Fitting an antibody to an ATP synthase subunit

The surface covered by this antibody Fv was mostly beta strand, with exposed leucines and valines among small polar residues and a few charges in the adjoining loops. It belongs to an ATP synthase F1 complex delta/epsilon subunit N-terminal domain-containing protein.

Target sequence: MNSFHLTVSSPDGNLFSGDATFLSLRGVEGDLAIMAGHIPFVTAVADGDCTIELPDGTVRGAHLSDGLLTVADKGVTLLSGSFKFDE

Starting antibody: VH: EVQLVQSGAEVKKPGSSVKVSCKASGGTFIFAIDSWVRQAPGQGLEWMGAIIPFVELTNYAQKFQGRVTITADESTSTAYMELSSLRSEDTAVYYCARLDFLRKRFNYWGQGTLVTVSS VL: NFMLTQPHSVSESPGKTVTISCTRSSGKFGAKLLQWYQQRPGSAPTTVIYESDKRPSGVPDRFSGSIDSSSNSASLTISGLKTEDEADYYCQSWDLGNLAMVFGGGTKLTVL

Structure prediction before any mutation:
């Protein structure tokens, strides 16, 4: 499975920046899954769980209550002031 | 408060280009959507396109695709809209608007820039 | 993709109440994405309602907004009308997938 670059940014700085193979979260219109090659797209993110899979098979869980997700050719950016990794 | 100040009015000939600037001051939000909207005399508001400067993501209304370019310079807090191949139908007031997506979803508006296209 | 439809004009007397409708052609309004603008002649639009029912600082409490899910419409209500309320009013929402502002056609309010 190919990777994409993922950045999770808050007003205070980046909370994650690196390659990922999978991102799931709750959009305002329903659950979303992002993988490499996903079409360009922007959506608001609703309260819910977030899962990030890394190229080495590591799975990280997180939660956020609000945000903006952008998917572009140069990468995926999740903008949120409420994002927290579960650990 | 956020203020958006646009460049001054311009008179252009058909076939030329215009570039309007929009400088933001005040406020501290960093995740903005900068939009460009025009209004021809006696007409409503017409969306032209937008940019998310932080990720440099742009999109344009189909009507303006190929003629409009929207850019941003974060170091000067300035957005730009360039419209090429101007026609008399492009005579309008051009507005920039900024939304802070992560805080209040409330657009601030620039004062408007009149662009007149005449021979 | 969706359209917002407003009445072309409304009129009412000072002291009375007017409601301006905004009907969405498809899909549901996102309450956090709906705004109303006032535009006086020769001036830029200014926000009078954001997030469907919230007033910015400085906007009188006689301005209110609501969404009716059953008719898929939004409303701007102005009570205690004053002659200074005479302006064009636009509803606006977002097609965020396309980064697009979507405007209603505008409603001219005349205060007689």
């Amino acid at each position: 499975m190919n990777s994409f670059h993922l950045t999770v940014s808050s007003p205070d700085g980046n909370l994650f920046s690196g390659d990922a193979t999978f991102l799931s979260l709750r959009g305002v219109e329903g659950d979303l899954a992002i993988m490499a090659g996903h079409i360009p797209f922007v959506t608001a993110v609703a309260d819910g769980d977030c899962t990030i899979e890394l190229p080495d098979g590591t799975v990280r869980g997180a939660h956020l209550s609000d945000g903006l997700l952008t998917v572009a050719d140069k990468g995926v950016t999740l903008l949120s002031g409420s994002f927290k990794f579960d650990e | 408060e956020v203020q958006l100040v646009q460049s001054g009015a311009e008179v252009k000939k058909p076939g030329s280009s215009v570039k309007v600037s929009c400088k933001a001051s005040g406020g501290t939000f960093i995740f903005a959507i900068d939009s460009w909207v025009r209004q021809a005399p006696g007409q409503g508001l017409e969306w032209m396109g937008a940019i998310i400067p932080f990720v440099e993501l742009t999109n344009y209304a189909q009507k303006f695709q190929g003629r409009v370019t929207i850019t941003a310079d974060e170091s000067t807090s300035t957005a730009y809209m360039e419209l090429s191949s101007l026609r008399s139908e492009d005579t309008a007031v051009y507005y920039c608007a900024r939304l802070d997506f992560l805080r209040k979803r409330f657009n601030y508006w620039g004062q408007g820039t009149l662009v007149t296209v005449s021979s | 993709n969706f359209m917002l439809t407003q009445p072309h004009s409304v009129s009412e007397s000072p002291g009375k109440t007017v409601t301006i409708s905004c009907t969405r052609s498809s899909g549901k309004f996102g309450a956090k994405l709906l705004q109303w603008y006032q535009q006086r002649p020769g001036s830029a639009p200014t926000t009078v309602i954001y997030e469907s029912d919230k007033r910015p600082s400085g906007v009188p409490d006689r301005f209110s907004g609501s969404i009716d899910s059953s008719s898929n419409s939004a409303s701007l209500t102005i009570s205690g009308l004053k002659t200074e309320d005479e302006a064009d009013y636009y509803c606006q929402s977002w097609d965020l997938g396309n980064l697009a502002m979507v405007f209603g056609g505008g409603t001219k309010l005349t205060v007689l």

Numbering runs sequentially along each chain. Nobody measured binding here: every structure and outcome came from a computational prediction. Each step added mutations to the working design, the best one up to that point.

1. We begin with heavy-chain Ile30Val and Leu102Asn and light-chain Gly97Tyr, for which predicted affinity was lower. Tyr97 reached the target's Phe41, but Val30 lost touch with its Pro11, and Asn102 left target Gly67 and Leu79 for Ser80 and a hydrogen bond to the Gly81 backbone. The new contacts apparently did not repay the lost nonpolar packing.

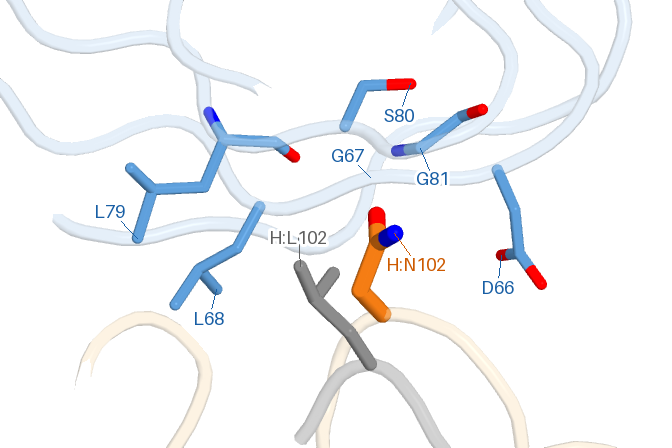
Heavy-chain Leu102Asn, with the old side chain gray, the new one orange, and target residues including Leu79, Ser80 and Gly81 blue. These views use one predicted model apiece and draw its polar contacts as dashes; the text follows the consensus of the predictions, so the two can differ.

2. Heavy-chain Phe31Trp, Leu57Ser and Phe101Ile were predicted to weaken binding greatly. Trp31 lost the target's Pro11, and Ser57 gave up the leucine's light contacts. Phe101 had spanned target Ala44, Gly67 and Leu68, whereas isoleucine reached only Leu68. A flat ring may cover this patch better than a short branched chain.

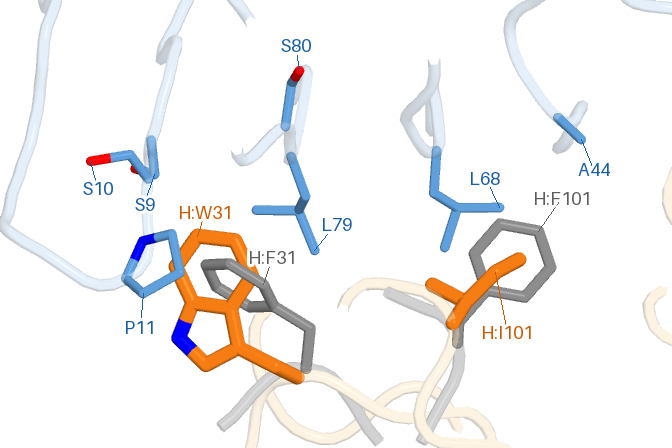
Heavy-chain Phe31Trp and Phe101Ile with target Pro11, Ala44, Leu68 and Leu79.

3. With heavy-chain Ile52Leu, Val55Tyr and Glu56Gln, predicted affinity was far lower. Val55 had rested against target Thr70 and Thr77, and Glu56 had formed a salt bridge with target Lys74. Added bulk and lost charge are possible causes, but the antibody could not be placed reliably, leaving no new contacts to interpret.

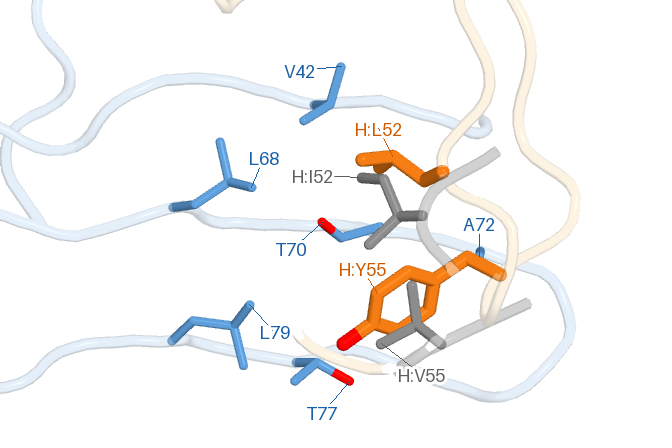
Heavy-chain Val55Tyr and Ile52Leu with target Leu68, Thr70 and Thr77.

4. Next came heavy-chain Ile30Thr and Arg105Asn with light-chain Gly97Tyr, a set predicted to diminish binding. Thr30 let go of target Pro11, and neutral Asn105 could not keep the arginine's salt bridge to target Asp66. Tyr97 lay against target Ile39 and Phe41, seemingly too little compensation.

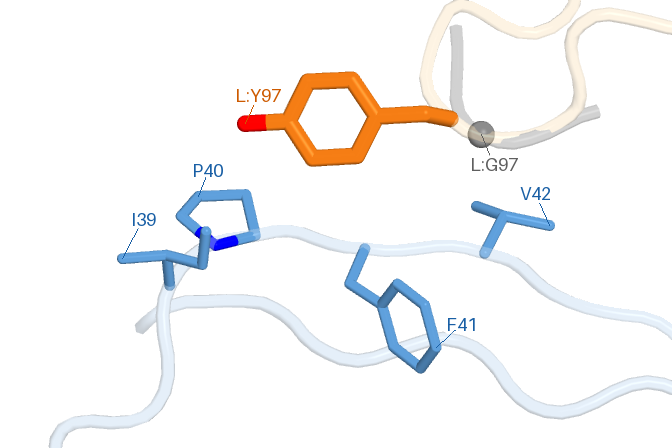
Light-chain Gly97Tyr with target Ile39, Phe41 and Val42.

5. Heavy-chain Phe31Tyr and Phe101Tyr, together with light-chain Leu96Met, lowered predicted affinity. Tyr31 hydrogen-bonded to target Ser9 and Tyr101 to the target's Gly67 backbone, but they lost its Pro11 and Ala44, respectively. Met96 met target Thr43 and Leu68, while heavy-chain Phe54 came away from target Ser9 and Leu79. Accommodating the hydroxyls may have cost more packing than the bonds were worth.

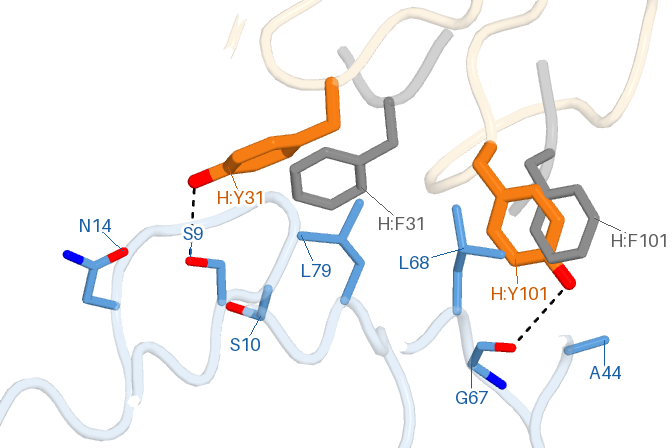
Heavy-chain Phe31Tyr and Phe101Tyr with target Ser9, Gly67, Leu68 and Leu79.

6. Heavy-chain Leu102Ile and Asn107Thr with light-chain Gly97Pro left predicted affinity about the same. Ile102 stayed nonpolar and kept target Leu79, exchanging Gly67 for Ser80. Thr107 remained off the interface, and Pro97 only grazed target Val42, as glycine had. The starting antibody remained the working design.

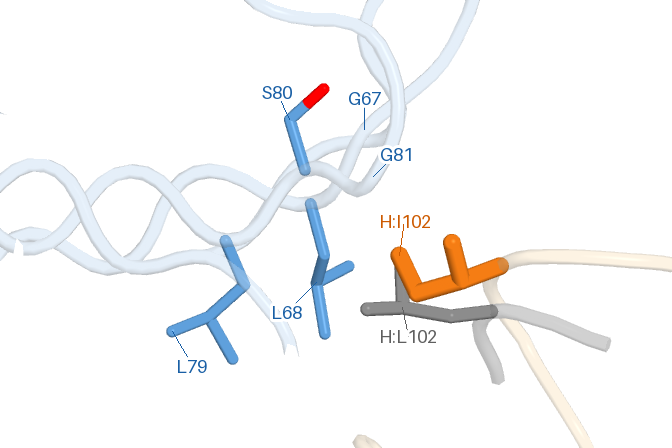
Heavy-chain Leu102Ile with target Gly67, Leu79 and Ser80.

7. Heavy-chain Arg103Lys with light-chain Gly30Val and Lys32Glu was predicted to strengthen binding. Val30 put a side chain against target Val28 and Glu29, where glycine had offered none, and Glu32 and light-chain Leu33 also settled against Val28. Lys103 made no lasting contact. The salt bridges to target Asp66 and Lys74 disappeared, and heavy-chain Arg105 instead hydrogen-bonded to the target's Val45 backbone. Covering the Val28 loop plausibly outweighed those charge pairs. All three mutations entered the working design.

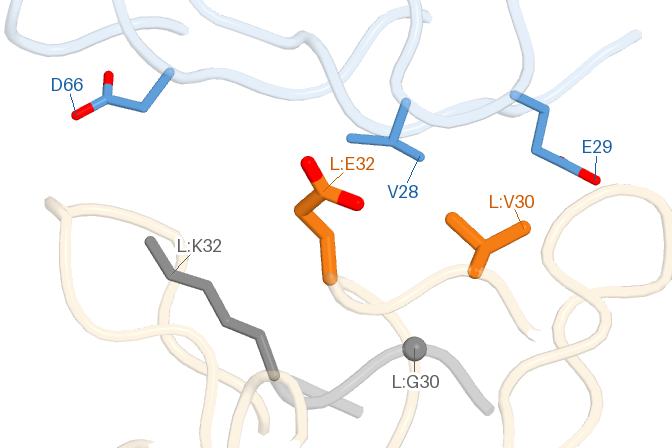
Light-chain Gly30Val and Lys32Glu with target Val28, Glu29 and Asp66.

8. After heavy-chain Ile30Leu, Pro53Leu and Thr58Pro, predicted affinity was essentially unchanged. Ile30 by now only brushed target Ser10 and Leu79, and none of the new side chains held a contact, so there was probably little at stake. The mutations were not kept.

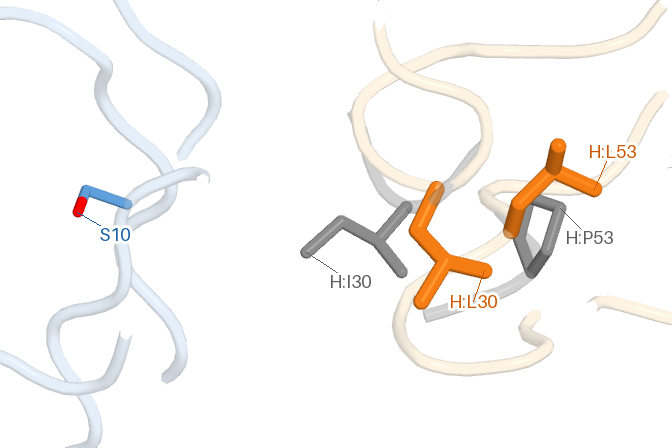
Heavy-chain Ile30Leu and Pro53Leu with target Ser10.

9. Heavy-chain Phe101Ile with light-chain Glu32Arg and Leu96Val was predicted to weaken binding. Ile101 kept target Leu68, but Arg32 left target Val28 for Asp66 and the Ser65 backbone, and the shorter Val96 lost target Ala44. The antibody shifted, and heavy-chain Arg105 lost its backbone hydrogen bond. The positive charge may have drawn the light-chain loop toward Asp66.

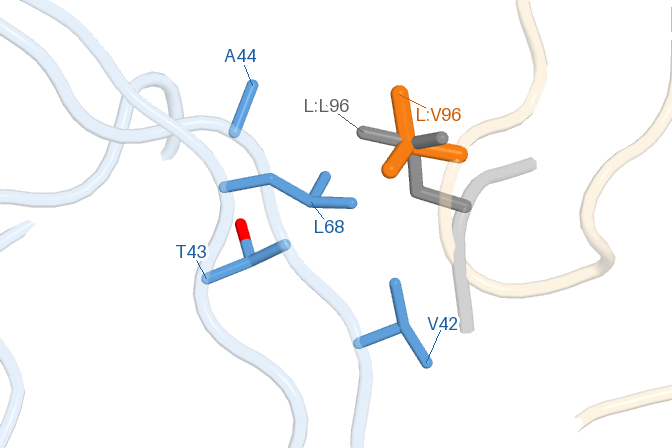
Light-chain Leu96Val with target Val42, Thr43 and Ala44.

10. For heavy-chain Phe31Leu and Phe101Lys with light-chain Leu96Asn, predicted affinity was much lower. Leu31 abandoned the target's Ser9 to Pro11 stretch for Gly67 and Leu68. Lys101 formed a salt bridge with target Asp66, and Asn96 hydrogen-bonded to target Glu29, Thr43 and the Ala44 backbone. Polar groups must shed water to enter an interface, a cost these bonds perhaps failed to recover.

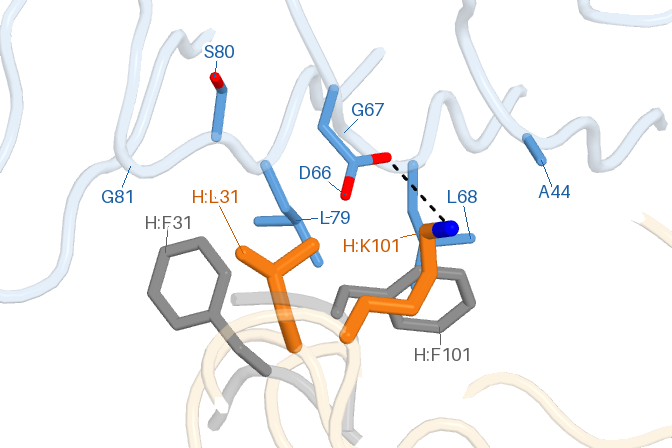
Heavy-chain Phe31Leu and Phe101Lys with target Asp66, Leu68 and Leu79.

11. Heavy-chain Phe31Asn and Ile33Phe with light-chain Gly97Leu were predicted to diminish binding. Phe31 had covered target Ser9, Ser10, Pro11, Leu79 and Ser80; the small polar asparagine held none of them. Phe33 and Leu97 only skimmed the target, so their extra bulk probably returned little.

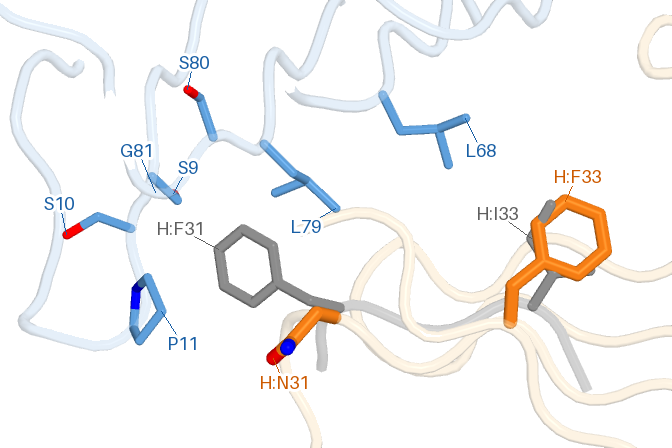
Heavy-chain Phe31Asn and Ile33Phe with target Ser9, Pro11, Leu68 and Leu79.

12. This step combined heavy-chain Thr28Ala and Lys103Arg with light-chain Val30Thr and Glu32Lys, and predicted affinity was lower. Neither heavy-chain position engaged the target. Thr30 kept target Val28 but lost Glu29, while Lys32 and light-chain Leu33 came off Val28. Heavy-chain Arg105 swung back from target Val45 to Asp66, again suggesting that this salt bridge could not replace coverage of the loop.

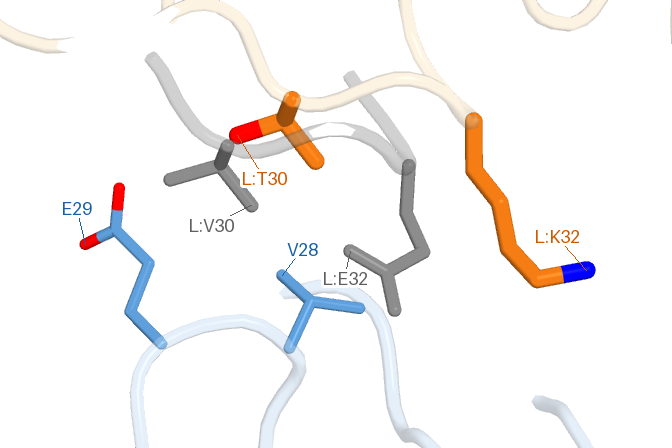
Light-chain Val30Thr and Glu32Lys with target Val28 and Glu29.

13. With heavy-chain Thr28Leu, Phe54Tyr and Leu102Ile and light-chain Gly97Pro, predicted affinity was higher. Leu28 gained a nonpolar contact with target Pro11, Tyr54 kept target Ser9 and Leu79 but not Thr77, and Ile102 moved from Pro11 to target Asp66 and Gly67. Pro97 made only glancing contacts. The mutations at 102 and 97 had appeared in the neutral step 6, which hints at Leu28 or Tyr54, though neither was isolated. All four were carried forward.

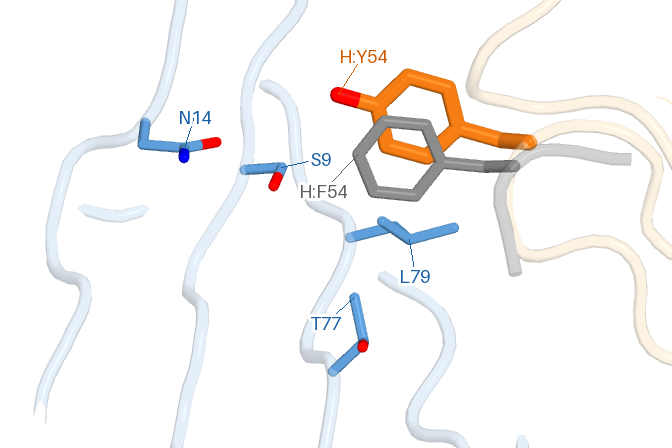
Heavy-chain Phe54Tyr with target Ser9, Thr77 and Leu79.

14. Heavy-chain Leu99Trp, Lys104Gly and Phe106Lys were predicted to boost binding. None of the old residues had a lasting contact, and of the new ones only Trp99 brushed the target, at Ala44. The contacts do not explain this result; a change in the shape of the third heavy-chain binding loop is one possibility. These mutations joined the working design.

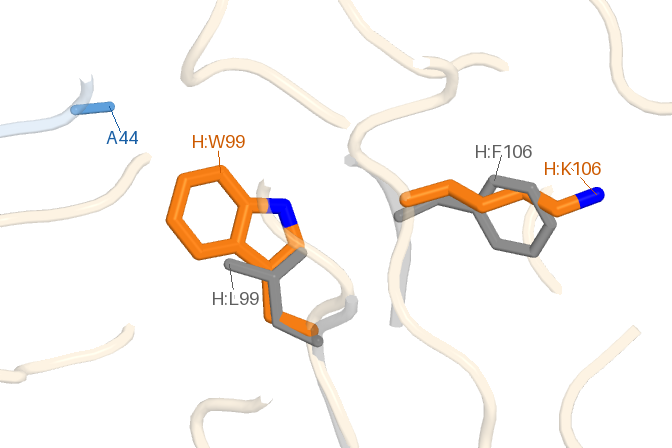
Heavy-chain Leu99Trp and Phe106Lys with target Ala44.

15. Heavy-chain Leu57Pro and Phe101Leu with light-chain Leu33Phe were predicted to weaken binding sharply. Leu101 kept target Leu68 but lost Gly67 and Leu79, Phe33 traded target Glu29 for Ala44, and Pro57 lost a faint touch on target Val42. Heavy-chain Ile30 also left target Ser9 to Pro11, with heavy-chain Phe31 partly taking over. Removing the ring, or constraining the backbone with proline, may have unsettled the fit.

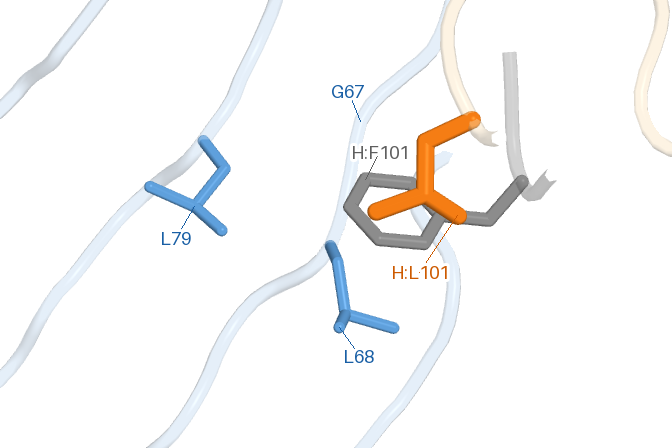
Heavy-chain Phe101Leu with target Gly67, Leu68 and Leu79.

The best design overall was thus the one from step 14, carrying the mutations of steps 7, 13 and 14. Its predicted affinity was far higher than at the start, and its interface was modelled with confidence.

Final antibody: VH: EVQLVQSGAEVKKPGSSVKVSCKASGGLFIFAIDSWVRQAPGQGLEWMGAIIPYVELTNYAQKFQGRVTITADESTSTAYMELSSLRSEDTAVYYCARWDFIKGRKNYWGQGTLVTVSS VL: NFMLTQPHSVSESPGKTVTISCTRSSGKFVAELLQWYQQRPGSAPTTVIYESDKRPSGVPDRFSGSIDSSSNSASLTISGLKTEDEADYYCQSWDLPNLAMVFGGGTKLTVL

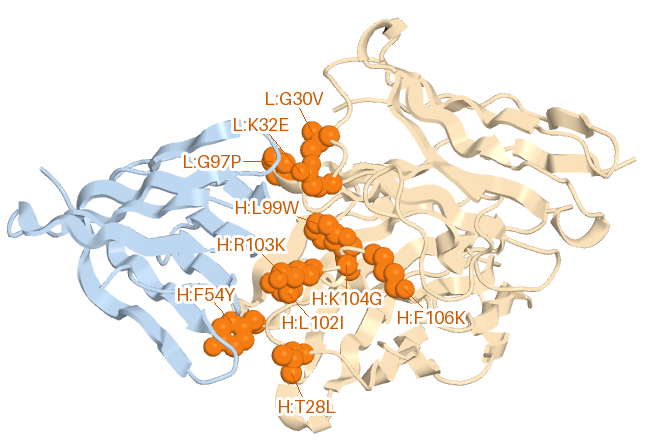
The final complex, with the target pale blue, the antibody pale orange and side chains that differ from the start as orange spheres.

So what did this target want? The predictions favored a broad nonpolar cover. In the heavy chain, Phe101 lay across target Gly67, Leu68 and Leu79, with Ile33 and Ile52 also on Leu68. Heavy-chain Leu28, Ile30 and Phe31 gathered around target Pro11, and the ring of Tyr54 covered target Ser9 and Leu79. In the light chain, they favored Val30, Glu32 and Leu33 against the target's Val28 loop, and leucine at 96 along target Val42 to Ala44. Hydrogen bonds involving backbone, such as heavy-chain Arg105 to target Val45, completed the interface.

The predictions disfavored every set that replaced heavy-chain Phe31, heavy-chain Phe101 or light-chain Leu96, or that returned a positive charge to light-chain position 32, though none of these mutations was tested alone. Above all, they argued against giving up nonpolar packing for an extra hydrogen bond or a salt bridge to target Asp66.